# Changing a minibinder against BH3835, step by step

The target was the BH3835 protein from Halalkalibacterium halodurans.

Target sequence: MFIDVFVPYSFVLRIRQQHSTEMATVSLTLIERTFGKKNGRWTQTTTSLVSTGKAFSIDELDLPQSWQLELASNEGRFEIDQPIRRDWFDEYKYASPERLWELCKKLYPALSL

Starting binder: SLVFSEKEIEAMAKAPPSNYKEVFKAIYEALKAIIENDPELKDQAEVARDAVLDYLNDPKGLTEEEIEIILSNALTVLRMHLRNLKRRAKEAQ

Predicted complex (target, then binder):
Amino acid sequence: MFIDVFVPYSFVLRIRQQHSTEMATVSLTLIERTFGKKNGRWTQTTTSLVSTGKAFSIDELDLPQSWQLELASNEGRFEIDQPIRRDWFDEYKYASPERLWELCKKLYPALSL
Amino acid sequence: SLVFSEKEIEAMAKAPPSNYKEVFKAIYEALKAIIENDPELKDQAEVARDAVLDYLNDPKGLTEEEIEIILSNALTVLRMHLRNLKRRAKEAQ
Repeated sequence: MFIDVFVPYSFVLRIRQQHSTEMATVSLTLIERTFGKKNGRWTQTTTSLVSTGKAFSIDELDLPQSWQLELASNEGRFEIDQPIRRDWFDEYKYASPERLWELCKKLYPALSL
Repeated sequence: SLVFSEKEIEAMAKAPPSNYKEVFKAIYEALKAIIENDPELKDQAEVARDAVLDYLNDPKGLTEEEIEIILSNALTVLRMHLRNLKRRAKEAQ
């Protein structure tokens, strides 16, 4: 008899941006992915734990050049799943959603959000 | 080599199913090395190793979706290990 075993295997800050003519929406989502065998089948799950979002005028954003290039090539849309350390994940998953901006700044210090 | 480069991992991710037996064998050996040498990843590598072993022992007992999930998760463990090695090498400077 096998007991179902699932392990956290990925801890991610998802950064999503969507630009219009004058405004940008930036959202941050803390995600956990698990993998294991359930009912005889290998499965993975994705859980969105904490999320926050904010609108900016385009003038307020100071984005890394690689993000600007990605936005230009994807009709003003950008999404990245940035891996994070387990201890950072644990700290922020129980914090208020607004603290995700602190985490984003730690990962991208040049970002002026 | 038991530590694959980013390019080698990407090549394995794009491998056609006809190459899967060789790819999964290579991944299996890499995962065993990770279990022994990377304590941060031991649990993830053990689960991935068990899944890869299920493929190697009886691929017909797995759905196509399961095979793709197993491959994706195993390669993720290999990528995490590579990042750990790079980080540790930088910290030693």

Nothing was tested in a lab: all structures and effects on binding are a model's predictions.

## Step 1: A51->V and M80->I

Let's talk about A51->V and M80->I. In the binder's helix 3, A51 sat against the target's F35 and W42, while M80 in helix 4 only grazed the target's Y9.

Predicted binding was far worse, and the starting design remained the running best. The model could not place the variant reliably. A branched valine may have crowded the aromatic rings beside alanine, though the two changes were not separated.

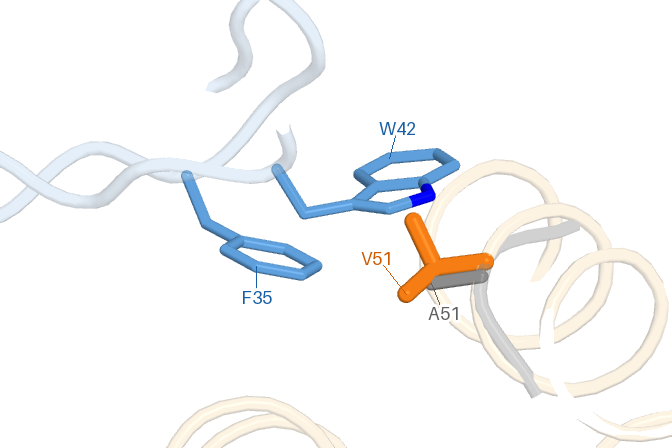
A51->V overlaid on the earlier pose near F35 and W42, with the old side chain gray, the new one orange and target residues blue. These views use one predicted model apiece and draw its polar contacts as dashes; the discussion ignores those that don't recur across predictions.

## Step 2: D54->L and L62->I

The binder's D54, in helix 3, formed a salt bridge with the target's K37 and both hydrogen-bonded to and leaned on its W42. Loop residue L62 just brushed W42.

With D54->L and L62->I introduced, predicted binding weakened sharply, and both were dropped. No trustworthy pose emerged. Leucine can make neither of aspartate's polar bonds, so D54->L was the likelier cause.

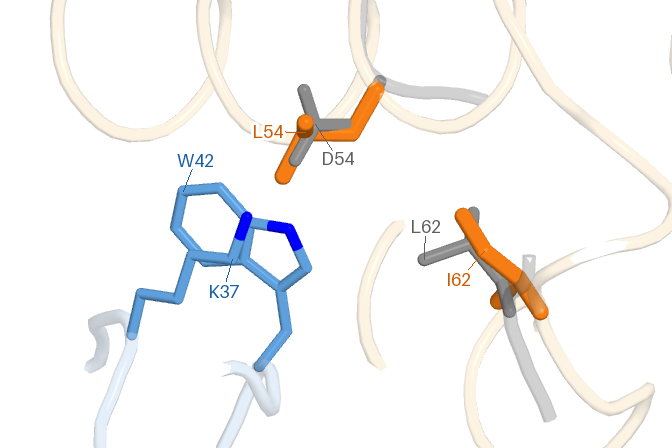
D54->L and L62->I overlaid on the earlier pose beside target K37 and W42.

## Step 3: E66->W and N73->M

In binder helix 4, E66 lay along the target's R41, paired with its charge and hydrogen-bonded to the W42 backbone. N73 touched target Y9 and F35 and hydrogen-bonded to Y9 and Q44.

Once the binder acquired E66->W and N73->M, the modelled complex was about as stable as before, and the running best stood.

The pose shifted, however. W66 rested on target F35, W42, T43 and Q44, and M73 on V7, Y9 and F35. Helix 3 gained contacts with target V5 and V7, while losses included D54's salt bridge and I70's contact with W42. New nonpolar packing apparently offset what was given up.

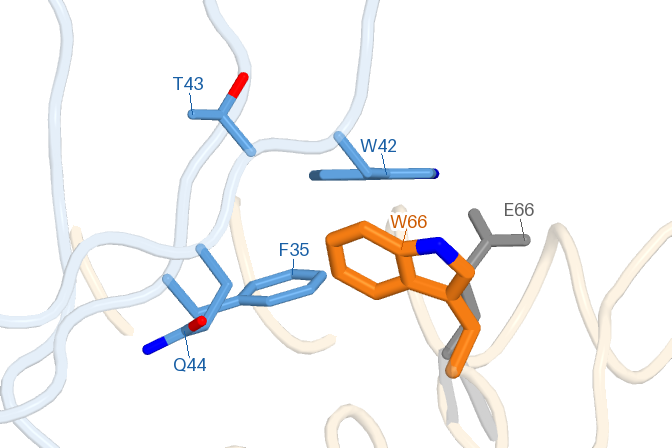
E66->W near target F35, W42, T43 and Q44, with the old binder overlaid on the new pose.

## Step 4: D50->L and S72->D

The binder's D50, in helix 3, rested against the target's W42. S72, in helix 4, had no lasting target contact.

The prediction for D50->L with S72->D was favorable, and this became the running best.

L50 kept the W42 contact and D72 hydrogen-bonded to target Q44, although N73 lost its bond to Y9. Leucine plausibly suited a tryptophan ring better than a charged carboxylate did, but either change could have supplied the gain.

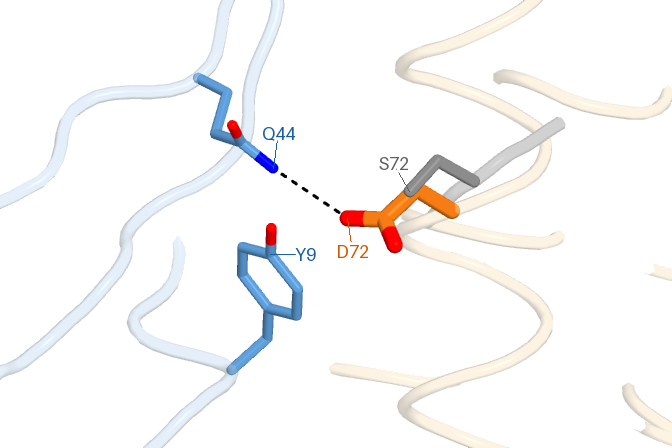
S72->D with target Y9 and Q44.

## Step 5: E66->K and I69->Q

Next came E66->K, at the binder's salt bridge to target R41, and I69->Q, at a helix 4 residue that touched target F35 and Q44.

The pair badly hurt predicted binding and was discarded. The pose became uncertain. Lysine would put a positive charge beside R41, and glutamine would replace a greasy contact with F35; this step alone could not distinguish those effects.

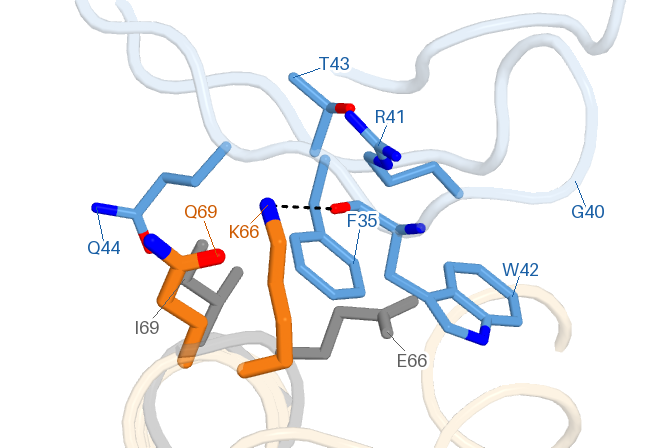
E66->K and I69->Q near target F35, R41, W42 and Q44.

## Step 6: L62->H and E66->H

The binder's L62 lay at the fringe of the target's W42, while E66 held R41 and the W42 backbone.

When L62->H and E66->H went in, predicted binding fell steeply, so neither was kept. There was no dependable pose to inspect. Histidine may have offered neither glutamate's charge pairing nor the broad packing seen with tryptophan, though position 62 could also have mattered.

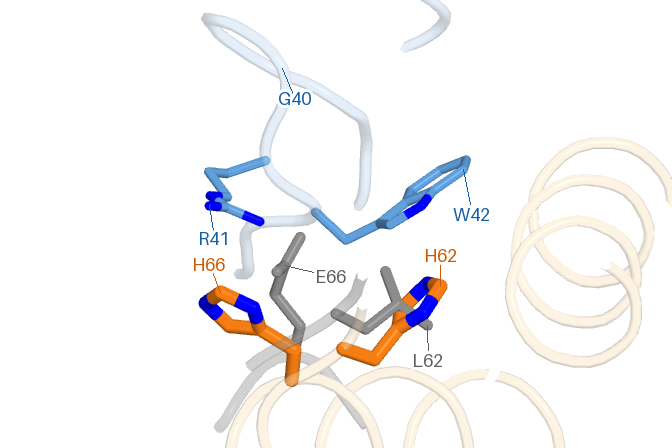
E66->H and L62->H overlaid on the earlier pose near target G40, R41 and W42.

## Step 7: L50->M and R87->D

The binder's L50 leaned on the target's W42. R87, in helix 4, touched the target's R85, putting like charges close together.

With L50->M and R87->D, the complex was predicted to be about equally stable, leaving the running best unchanged.

M50 still covered W42, and D87 made no persistent contact. Methionine seemed an adequate substitute for leucine, and the reversed charge produced no salt bridge to R85.

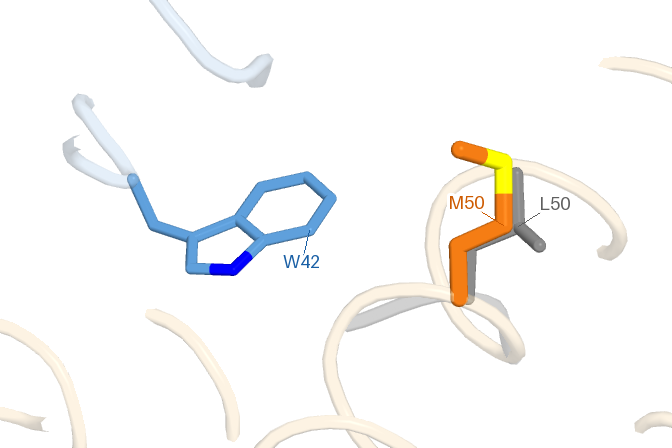
L50->M beside target W42.

## Step 8: E66->R and I70->L

In binder helix 4, E66 was paired with the target's R41, and I70 pressed against its W42.

E66->R with I70->L was strongly unfavorable in the prediction and was set aside. The model found no convincing placement. Repulsion between arginines would fit the lysine result, although reshaping the side chain against W42 might have contributed.

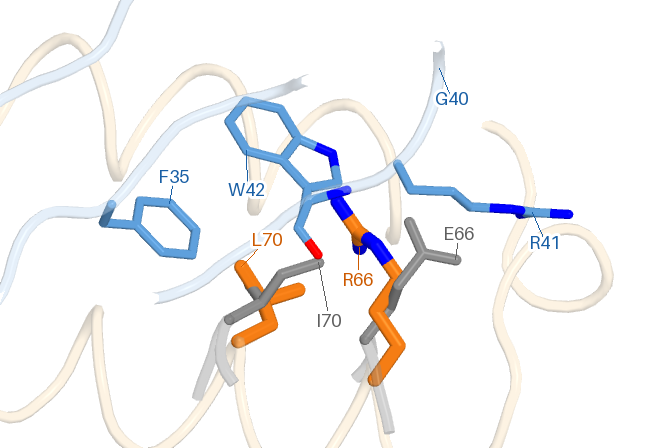
E66->R and I70->L overlaid on the earlier pose near target F35, R41 and W42.

## Step 9: I69->Q

Consider I69->Q alone, replacing the binder isoleucine that touched target F35 and Q44.

It made little difference to predicted binding and was not adopted here.

Q69 left F35 but stayed against target Q44 and hydrogen-bonded to its backbone, while E66 gained packing on W42. This looked like an even trade, which pointed to E66->K as the main problem in step 5.

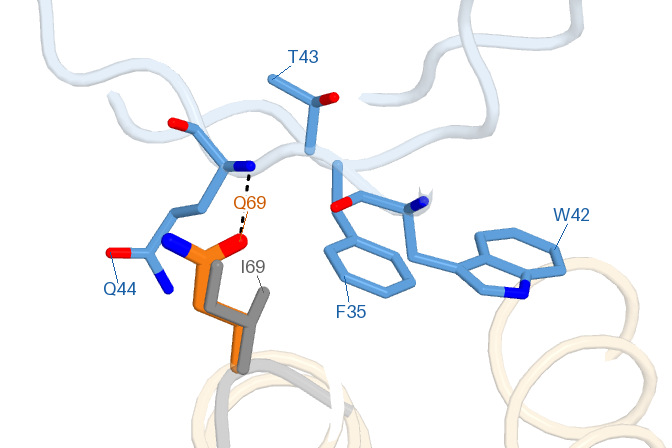
I69->Q among target F35, W42, T43 and Q44.

## Step 10: I69->V and N73->W

The binder's I69 contacted target F35 and Q44. A helical turn away, N73 lay on target Y9 and F35.

Introducing I69->V and N73->W greatly weakened predicted binding, and the running best held.

V69 touched target F35, T43 and Q44, and W73 reached V7, Y9 and F35, but D72 lost its hydrogen bond to Q44. These contacts did not readily explain so large a drop. A rigid, bulky ring may have fitted position 73 less easily than flexible methionine had.

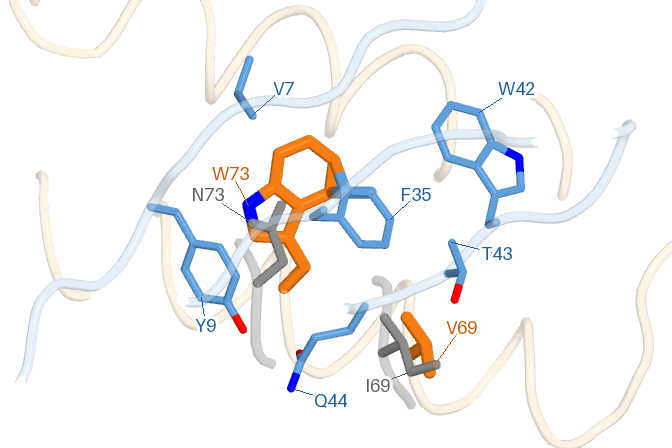
I69->V and N73->W near target V7, Y9, F35 and Q44.

## Step 11: V47->A and L50->V

In binder helix 3, V47 sat on the target's V7 and F35, and L50 on its W42.

After V47->A and L50->V, the computed complex was roughly as stable as before, and neither was carried forward.

A47 retained only V7, V50 still reached W42, and D72's bond to target Q44 disappeared. These positions seemed to tolerate smaller nonpolar residues, and that hydrogen bond appeared dispensable.

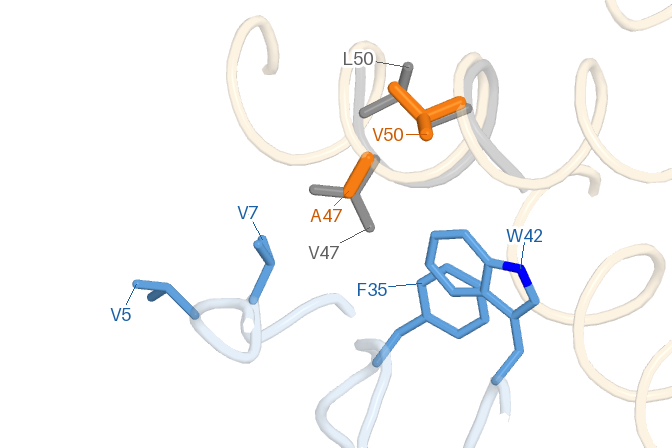
V47->A and L50->V near target V5, V7, F35 and W42.

## Step 12: A51->Y and E66->S

The binder's A51 was tucked against target F35 and W42, and E66 reached to R41 and the W42 backbone.

For A51->Y with E66->S, the predicted effect was highly unfavorable, and both were rejected. No reliable pose was found. Tyrosine probably needed more room than position 51 offered, echoing valine, while serine lacked glutamate's reach and charge. Either could have been responsible.

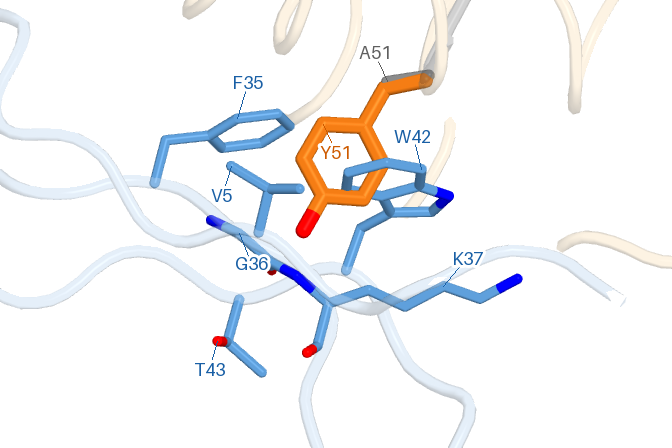
A51->Y overlaid on the earlier pose near target F35, K37 and W42.

## Step 13: K60->E

Now take K60->E, at a binder loop residue with no regular target contact.

Predicted binding was essentially unchanged, so the running best kept its lysine. E60 found no partner either, and was presumably too distant for its charge to matter.

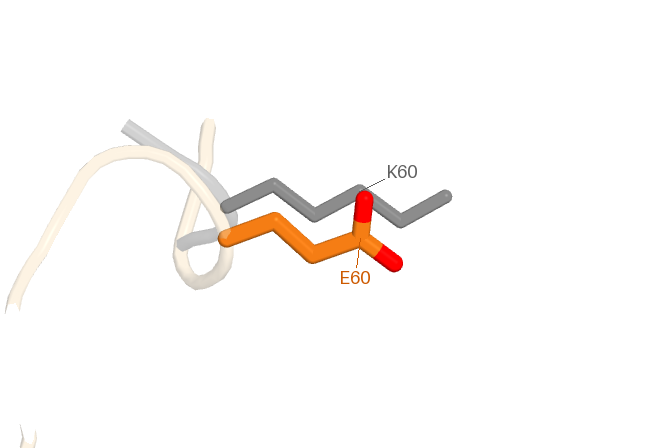
K60->E, with no target residue close enough to be drawn.

## Step 14: I69->Q and N73->T

The binder's I69 still touched target F35 and Q44, and N73 rested on Y9 and F35.

With I69->Q and N73->T introduced, predicted binding improved, giving a new running best.

Q69 lay against target Q44, with hydrogen bonds involving each residue's backbone. T73 kept the Y9 and F35 contacts and hydrogen-bonded to Q44, while E66 added packing on W42. Since I69->Q alone had been neutral, threonine likely made the difference, perhaps in concert with glutamine. Its methyl and hydroxyl groups suited a spot between aromatic rings and an amide.

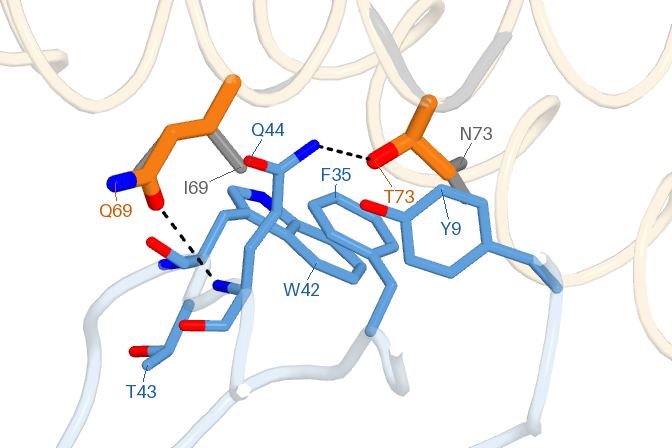
I69->Q and N73->T near target Y9, F35 and Q44.

## Step 15: E66->F and T73->Y

The binder's E66 now touched target R41 and W42 and bonded to the W42 backbone. T73 met target Y9, F35 and Q44.

Given E66->F and T73->Y, the modelled complex was far less stable, and the variant was dropped. Its pose was unresolved. Phenylalanine could not make glutamate's polar bonds, and tyrosine may have crowded position 73, as suspected for tryptophan.

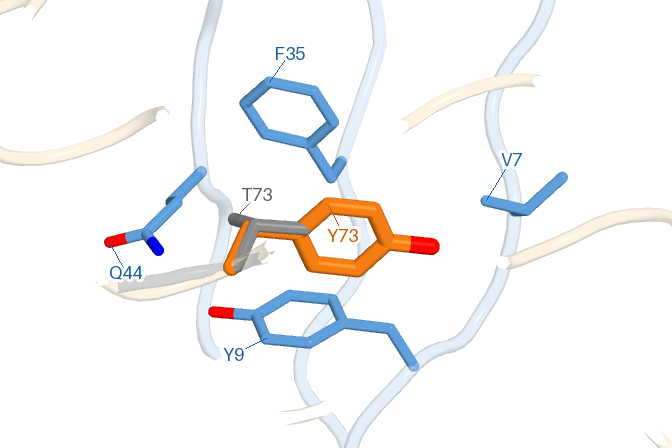
T73->Y overlaid on the earlier pose near target V7, Y9, F35 and Q44.

## Step 16: M80->Q

In the running best, M80 of binder helix 4 rested on the target's F11.

M80->Q was predicted to be favorable and became the running best.

Q80 had no stable target contact, and the binder's own Q44 lost a hydrogen bond to the target's P8 backbone. The contacts did not explain the gain; perhaps a polar residue better suited this edge of the interface.

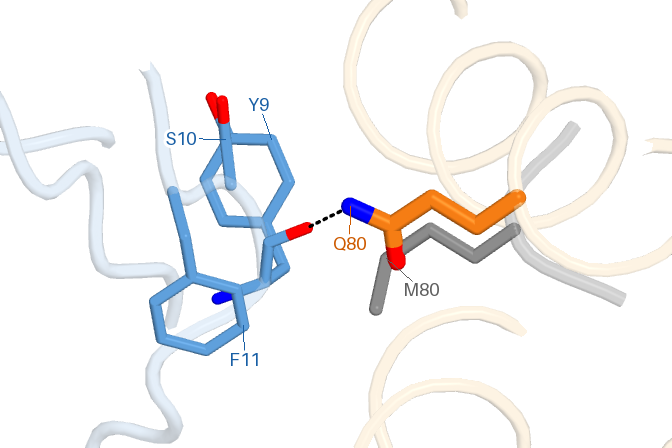
M80->Q near target Y9, S10 and F11.

## Step 17: Q80->M and R83->Q

Here the changes were Q80->M and R83->Q, both in binder helix 4. Q80 was clear of the target, while R83 lay against the target's P83.

The pair hurt predicted binding and was not kept.

M80 touched target Y9 and F11, and the binder's Q44 regained its bond to P8, but Q83 lost touch with P83. Undoing step 16 probably cost something, and shortening residue 83 may have added to it.

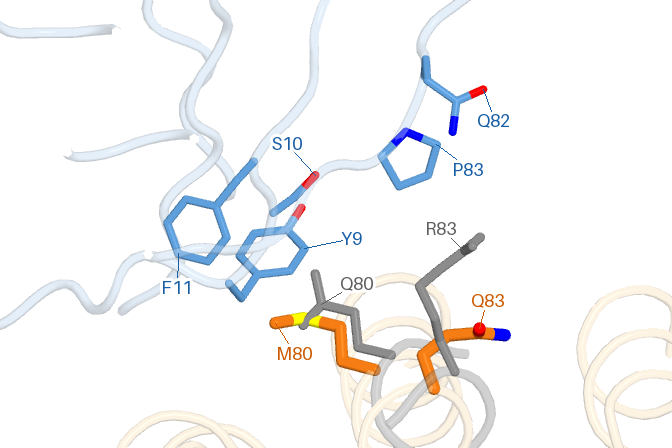
Q80->M and R83->Q near target Y9, F11 and P83.

## The overall best design

The best design came from step 16 and carried D50->L, I69->Q, S72->D, N73->T and M80->Q. Its predicted binding was far better than the starting binder's, with a confidently modelled interface.

Final binder: SLVFSEKEIEAMAKAPPSNYKEVFKAIYEALKAIIENDPELKDQAEVARLAVLDYLNDPKGLTEEEIEQILDTALTVLRQHLRNLKRRAKEAQ

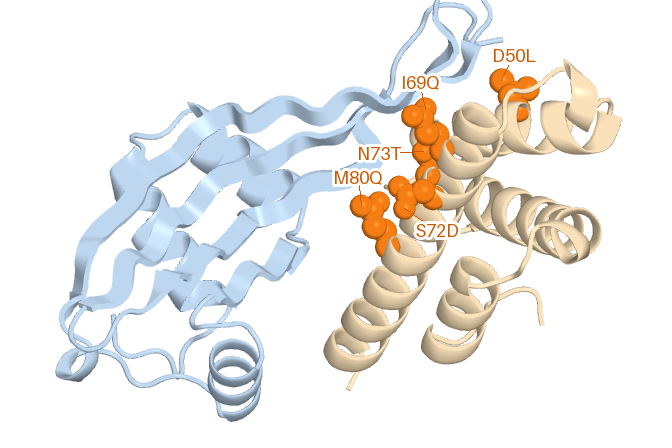
The whole final complex, with the target pale blue, the binder pale orange and side chains that differ from the start as orange spheres.

## What this target wants

The predictions favored laying binder helices 3 and 4 across the target's strands, covering Y9, F35 and W42. Binder positions 47 and 50 suited modest nonpolar side chains, alongside a small alanine at 51, isoleucine at 70 against W42 and threonine at 76 against Y9.

Charge pairing flanked this patch, with binder D54 facing target K37 and E66 facing R41. Replacing E66 was tolerated only as tryptophan, together with N73->M and a shifted pose. Around the target's Q44, the model favored the polar binder residues Q69, D72 and a compact T73. Farther along, it preferred glutamine to methionine at 80, with R83 retained against target P83.

The predictions argued against positive charge at 66, extra bulk at 51, aromatic rings at 73 and loss of the acid at 54, though each of those warnings came from paired changes.